The target was chromosomal replication initiator protein DnaA from Mesorhizobium sp.

Target sequence: MREPWFHILDVTEARGRSIADIASEVALECGVDLCVMRSPLMLDHIVAARDKALARIRQERPDLSSRYVADYFHRDSSTIRHSWRRNGIYRRAA

Starting minibinder: SSEEFKAIREDYLSIVTSMKKNGSSREPMLAQIKDFMGEVKDEKKKLSKKDLEEAKELIKELFSIMLQ

A model of the two together, with the target as the first chain:
Amino acid sequence: MREPWFHILDVTEARGRSIADIASEVALECGVDLCVMRSPLMLDHIVAARDKALARIRQERPDLSSRYVADYFHRDSSTIRHSWRRNGIYRRAA
Amino acid sequence: SSEEFKAIREDYLSIVTSMKKNGSSREPMLAQIKDFMGEVKDEKKKLSKKDLEEAKELIKELFSIMLQ
């Protein structure tokens, strides 16, 4: 991947964007309303958009725990961690 | 599975080690450690006794790295 997590220092020391800002950006990119992204809907394209937002949040805000992020998306923290593992780890490992 | 959990352990060790090496503050490293503890909790009933012991040892190692 082109965005190595070694740049985490820049995010944590200088200016981390809010979860809302990151999620809004991804929602726009995916053509999904932010409120739908935060909803319990599990349609494939909505899940894909939500997973993309979760991955970007982990990259930009490594200081935020899964519990904190899960609260924003109204989900269990285990769901957040599973998304990160599946999408972030597998893409980097391939 | 055991292979999947091994990859999870390796990822968290790599992330925290890299954070420390790059001069990260403790807050991001602590967040990663808390998340790994959540992974152990999620997989607890699937983990062998050996895997569980390795996870506990890794948690100790991660805290040690953070506090160096």
């Amino acid at each position: 991947m082109r965005e190595p997590w070694f740049h985490i220092l820049d995010v944590t020391e200088a200016r981390g964007r809010s979860i809302a800002d990151i999620a809004s950006e991804v929602a726009l990119e995916c053509g999904v309303d932010l409120c739908v992204m935060r909803s319990p809907l599990m349609l494939d394209h909505i899940v894909a958009a939500r997973d993309k937002a979760l991955a970007r949040i982990r990259q930009e805000r490594p200081d935020l725990s899964s519990r904190y992020v899960a609260d924003y998306f109204h989900r269990d923290s285990s769901t957040i961690r599973h998304s990160w593992r599946r999408n972030g780890i597998y893409r980097r490992a391939a | 599975s055991s292979e999947e959990f091994k990859a999870i352990r390796e990822d968290y060790l790599s992330i925290v080690t890299s954070m420390k090496k790059n001069g990260s503050s403790r807050e991001p490293m602590l967040a990663q450690i808390k998340d790994f503890m959540g992974e152990v909790k999620d997989e607890k009933k699937k983990l062998s006794k050996k895997d569980l012991e390795e996870a506990k040892e890794l948690i100790k190692e991660l805290f040690s790295i953070m506090l160096q």

All structures were predicted and each effect was judged from a model's scoring of the interface, with nothing measured in the laboratory.

The first variant of the binder was Y12→N + E39→I. In the starting template, Y12 on helix 1 grazed target R58, while E39 on helix 2 lay against target R81 and formed a salt bridge with it. The modelled interface deteriorated, and no reliable binding mode emerged. Removing the acid that paired with R81 was a plausible cause, although the loss of the tyrosine may also have mattered.

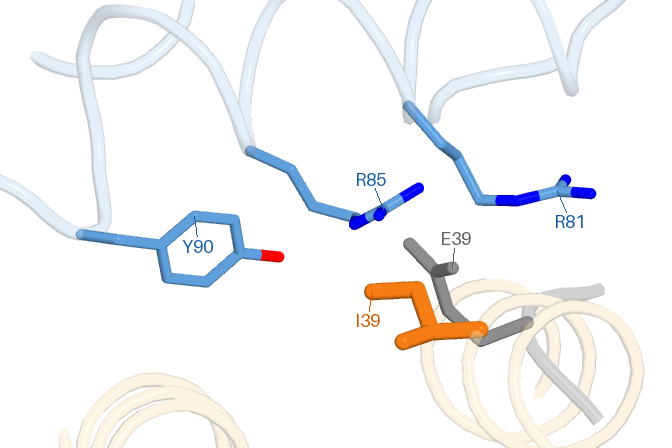
E39→I near target R81, R85 and Y90, with the old side chain in gray, the new one in orange and target residues in blue. These views use one predicted model apiece and draw its polar contacts as dashes; a bond that most other predictions lack is treated as absent in the text.

I8→W + S18→D altered helix 1, where I8 rested on target R85 and S18 made no consistent contact. This variant was inferior by the score and could not be placed with confidence. The bulky indole may have fitted poorly beside R85, but its effect was not separable from that of the added charge.

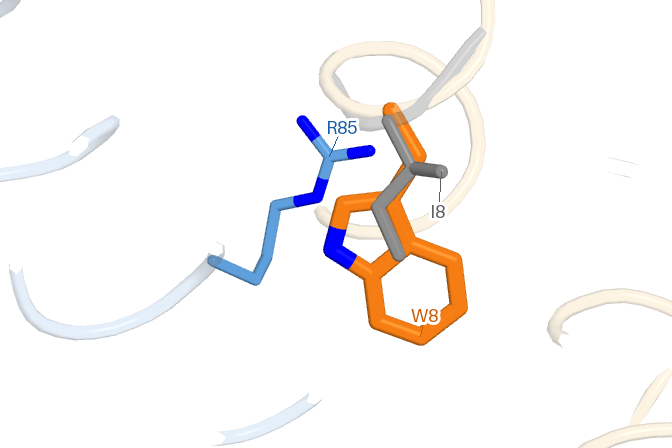
I8→W beside target R85, with the variant overlaid on the earlier pose.

D11→Y + D35→Y replaced two aspartates. D11 on helix 1 only brushed target R58, whereas D35 on helix 2 packed against target S65 and S66 and hydrogen-bonded to the side chain and backbone of S66. The pair was computed to be unfavorable, leaving the complex poorly defined. Position 35 seemed the likelier source, since tyrosine could hardly reproduce the short-range hydrogen bonds of a compact carboxylate.

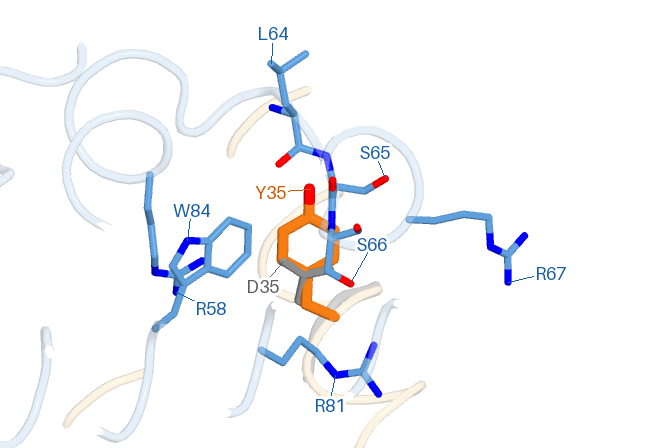
D35→Y overlaid on the earlier pose, near target R58, S65, S66 and R81.

D42→E lengthened a helix 2 acid that formed a salt bridge with target R81. The score was essentially unchanged, and the template was retained. In a shifted pose, E42 kept the bridge and added a hydrogen bond to target H82, suggesting that the site tolerated either length of acid.

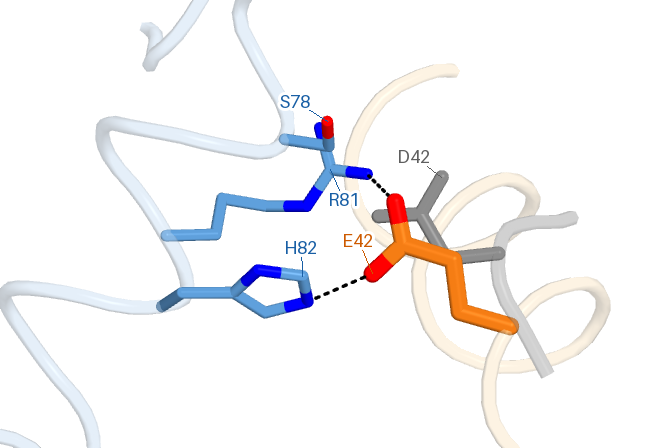
D42→E with target S78, R81 and H82.

G38→A added a methyl group on helix 2, where the glycine made marginal contact with target R81. The modelled interface deteriorated, with no dependable placement of the binder. Alanine usually stabilizes a helix relative to glycine, so the cost may have come from filling space needed for a close approach to R81.

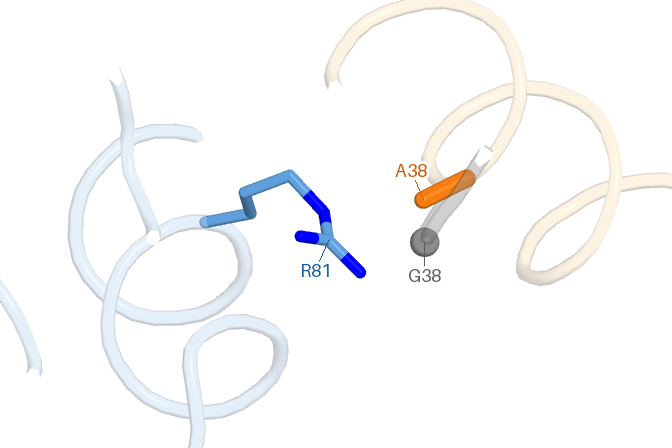
G38→A beside target R81.

I8→V shortened the side chain that lay against target R85. The effect was computed to be neutral, and the substitution was not kept. The pose shifted and V8 packed on target Y90 instead, apparently exchanging one contact for another of similar value.

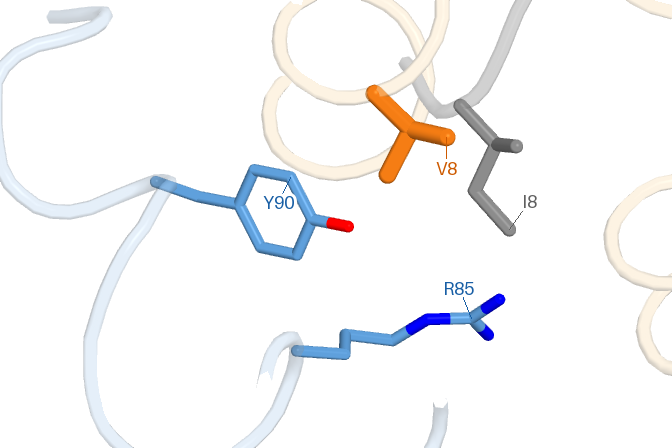
I8→V with target R85 and Y90.

S24→Y + Q32→I changed a loop serine that skimmed target L9 and a helix 2 glutamine that hydrogen-bonded to target R58 and the backbone of target P62. The modelled interface improved, and this variant became the template. Y24 packed on target D63 and hydrogen-bonded to it, while I32 settled against target S65. Broader coverage of this target loop probably outweighed the lost glutamine bonds, though neither substitution was tested alone.

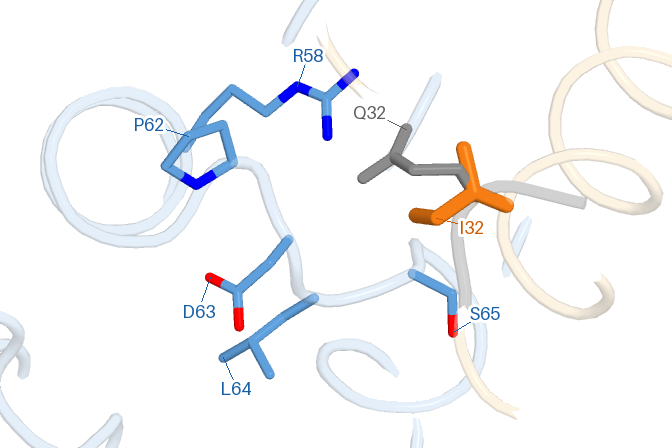
Q32→I near target R58 and the P62 to S65 loop.

A31→P + E39→Q fell on helix 2. A31 lightly touched target S65, and E39 in the new template packed on target R81 and formed a salt bridge with target R85. The variant was far inferior by the score and yielded no trustworthy pose. Either change could have been responsible, since proline disrupts helical hydrogen bonding and glutamine lacks the charge to pair with arginine.

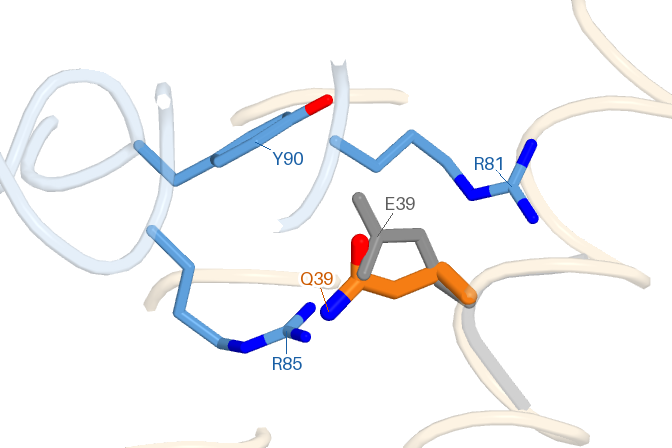
E39→Q overlaid on the earlier pose, with target R81, R85 and Y90.

A7→Y enlarged a helix 1 residue at the fringe of target Y90, R91 and R92. It was computed to be unfavorable, and the binder's position became uncertain. The ring may have crowded this loop near the target's C terminus.

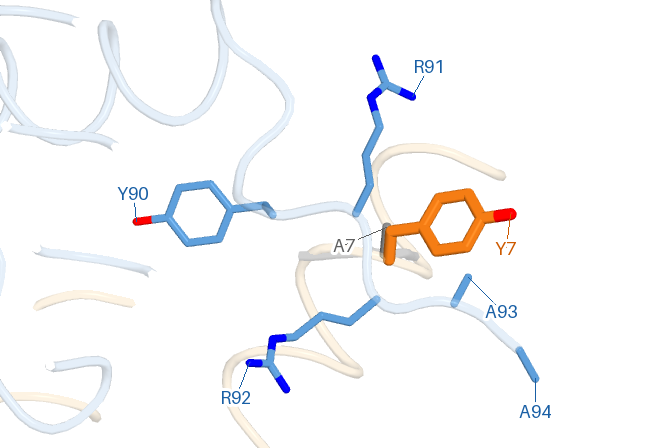
A7→Y overlaid on the earlier pose, beside target Y90 through A94.

E39→D shortened the acid that lay on target R81 and paired with target R85. The score hardly moved, so E39 stayed in the template. D39 formed salt bridges with both arginines in a shifted pose. Binder I15 and Y24 gained packing on target W5 and I8, respectively, and binder D35 gained a hydrogen bond to target Y90 but lost its packing on target S65. These gains and losses may have cancelled.

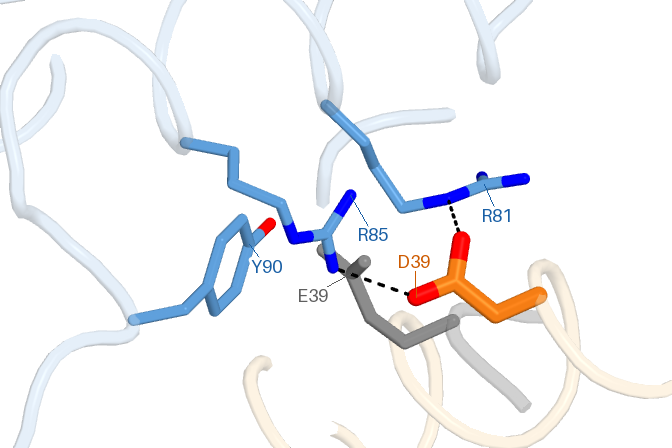
E39→D with target R81, R85 and Y90.

I8→S + M19→A trimmed two hydrophobic residues of helix 1, which in this template rested on target Y90 and D63, respectively. The modelled interface deteriorated sharply, and no convincing complex was obtained. The smaller side chains presumably left too little packing surface at two separate points along the helix.

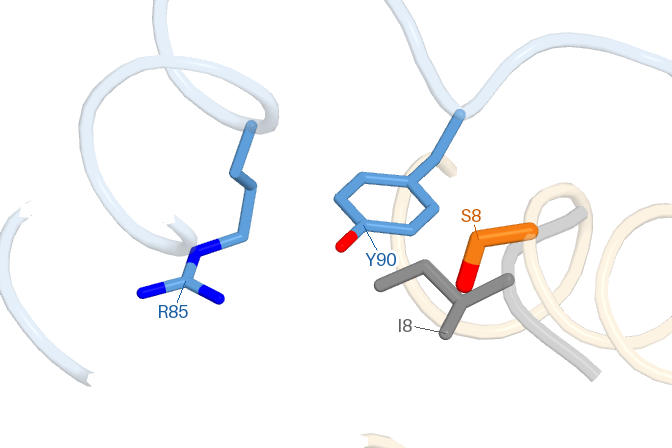
I8→S overlaid on the earlier pose, with target R85 and Y90.

M19→G + Y24→M replaced two residues that packed on target D63, with Y24 also supplying a hydrogen bond. The combination was computed to be strongly unfavorable and gave no well-defined pose. Glycine offered no side chain and methionine no hydroxyl, so the hold on D63 was probably weakened from both positions.

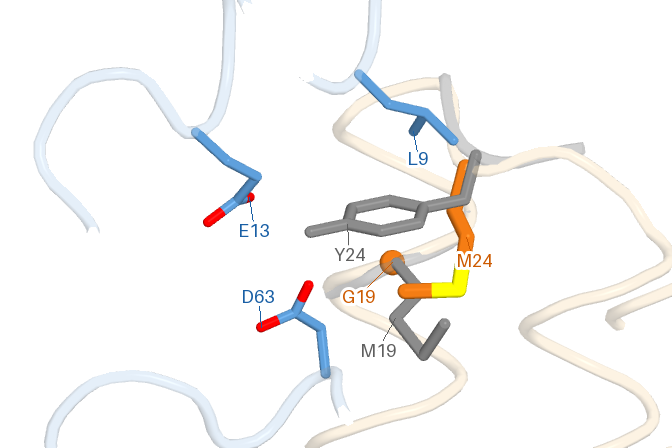
Y24→M and M19→G overlaid on the earlier pose, with target L9, E13 and D63.

D11→N + E43→K altered two acids. D11 now formed a salt bridge with target R58 and touched target Y90, while E43 on helix 2 both packed and paired with target R85. By the score, the variant was much inferior, and its docking was unresolved. A lysine facing R85 would be expected to turn attraction into repulsion, although the share due to N11 remained unknown.

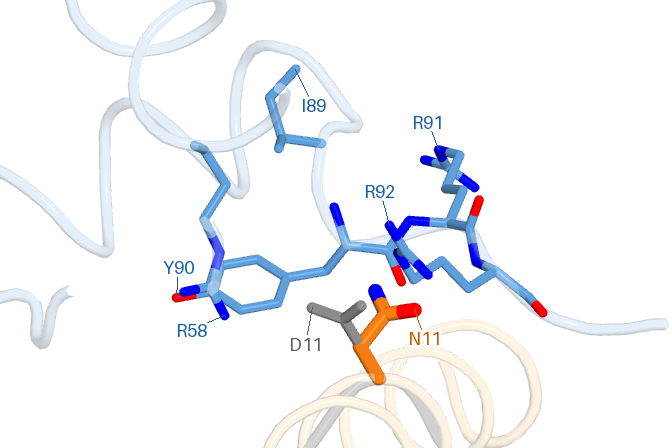
D11→N overlaid on the earlier pose, near target R58 and I89 through R92.

I8→M + D11→F changed the two helix 1 residues contacting target Y90, including the salt-bridge partner of target R58. The modelled interface improved greatly, and the variant was adopted as the template. In a shifted pose, M8 reached target R85 and Y90, and F11 packed among target W5, F6, R58, P62 and Y90. Binder Y12 gained a hydrogen bond to target R58, binder S14 gained one to the backbone of target F6, and binder I15 met target L9. Burying a ring among these largely nonpolar groups may have been worth more than the salt bridge, but the two substitutions shared the credit.

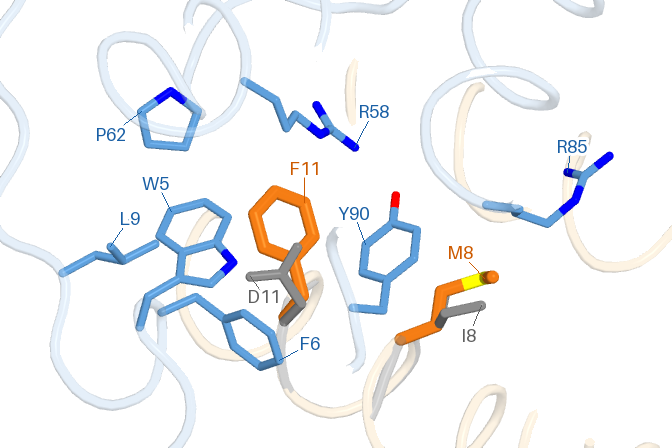
D11→F and I8→M with target W5, F6, L9, R58, P62, R85 and Y90, with the old binder overlaid on the new pose.

S14→D + D35→N involved two hydrogen-bonding residues. S14 bonded to the backbone of target F6 and H7, and D35 bonded to target S66 while packing on S65 and S66. The outcome was computed to be highly unfavorable. The binder adopted a different pose, with D14 on target C35 and N35 just reaching target P40. Losing either the serine hydroxyl or the carboxylate at 35 could have undermined the earlier arrangement.

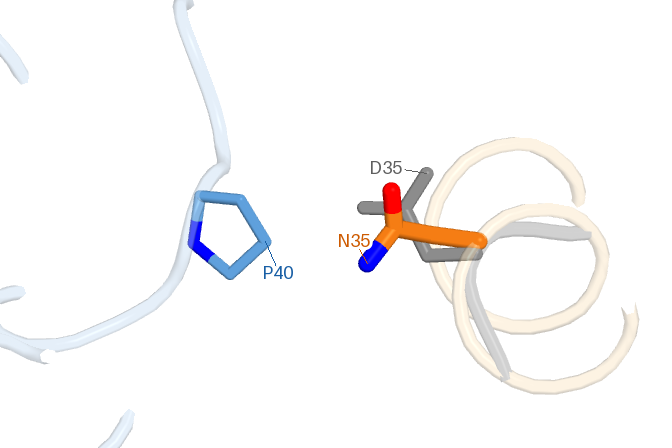
D35→N near target P40, with the old binder overlaid on the new pose.

E3→A + M8→W combined a helix 1 residue lacking stable target contact with the methionine spanning target R85 and Y90. The result was markedly inferior by the score. A3 made no lasting contact either and W8 retained both partners, but binder S14 lost its hydrogen bond to the backbone of target F6. The rigid indole may have nudged the helix, though the contacts did not fully explain so large a drop.

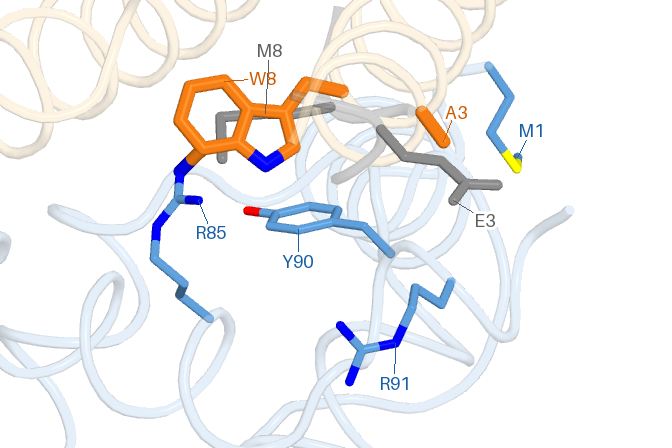
M8→W and E3→A with target M1, R85, Y90 and R91.

E39→D was applied to the template carrying M8 and F11, where E39 still lay on target R81 and paired with target R85. The modelled interface improved, and D39 was carried forward. It formed salt bridges with both arginines, and binder D35 gained packing on R81. The same substitution had been neutral earlier, which suggested that its benefit depended on the pose set by the changes in helix 1.

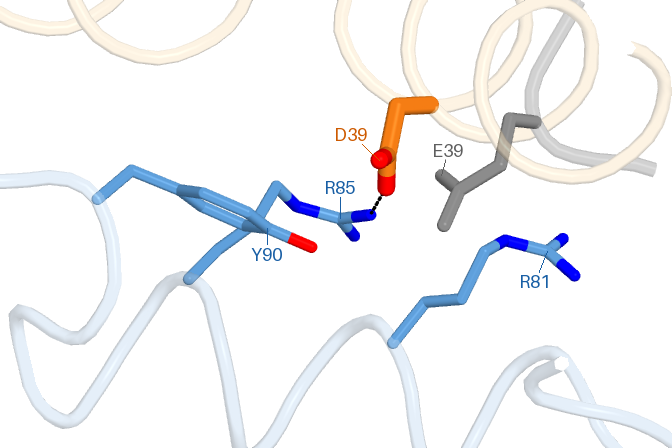
E39→D with target R81, R85 and Y90.

D35→H + D42→F replaced two helix 2 acids with rings. D35 contacted target S65, S66 and R81 and hydrogen-bonded to S66, while D42 bridged target R81 and R85. The modelled interface deteriorated severely. In an altered binding mode, H35 lay on target P40 and F42 had no persistent partner, probably because neither ring could replace the polar bonds of a carboxylate.

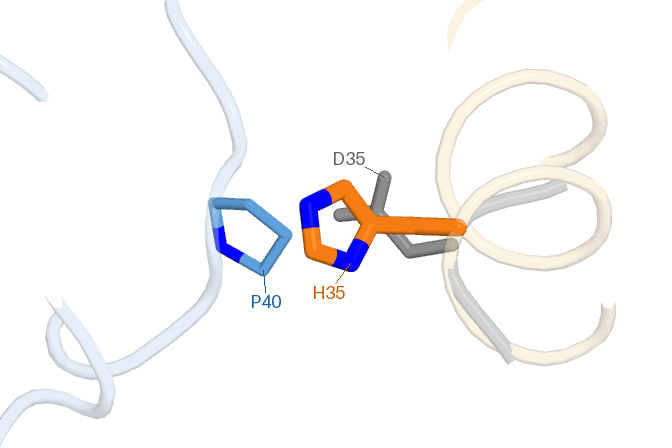
D35→H near target P40, with the old binder overlaid on the new pose.

The best design carried I8→M + D11→F + S24→Y + Q32→I + E39→D. It was far superior to the start by the score, and its interface was predicted with confidence.

Final sequence: SSEEFKAMREFYLSIVTSMKKNGYSREPMLAIIKDFMGDVKDEKKKLSKKDLEEAKELIKELFSIMLQ

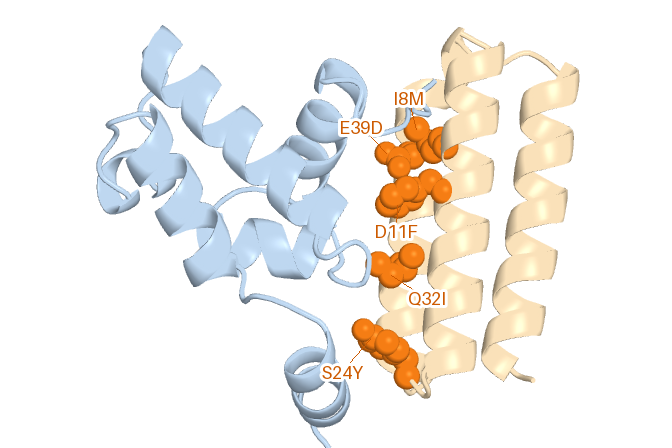
The final complex, with the target in pale blue, the binder in pale orange and side chains differing from the start as orange spheres.

Overall, the predictions favored an acidic face on binder helix 2, with D39, D42 and E43 meeting the target's R81/R85 pair and a compact aspartate at 35 bonded to target S66. On helix 1 they favored a flexible hydrophobic residue at 8 against target R85 and Y90, together with phenylalanine at 11 against target R58, P62 and Y90. Binder Y12 hydrogen-bonded to target R58 and Y90, and binder E4 and E10 paired with target R91 and R92. Binder I15, M19, Y24 and I32 covered the target loop from P62 to S65, with the tyrosine hydrogen-bonded to D63.

Added bulk at binder positions 7 and 38 was disfavored in single substitutions. On the less direct evidence of paired substitutions, the predictions also argued against neutralizing or reversing the helix 2 acids, placing proline in that helix, using tryptophan or serine at 8, and stripping away the side chains that covered target D63.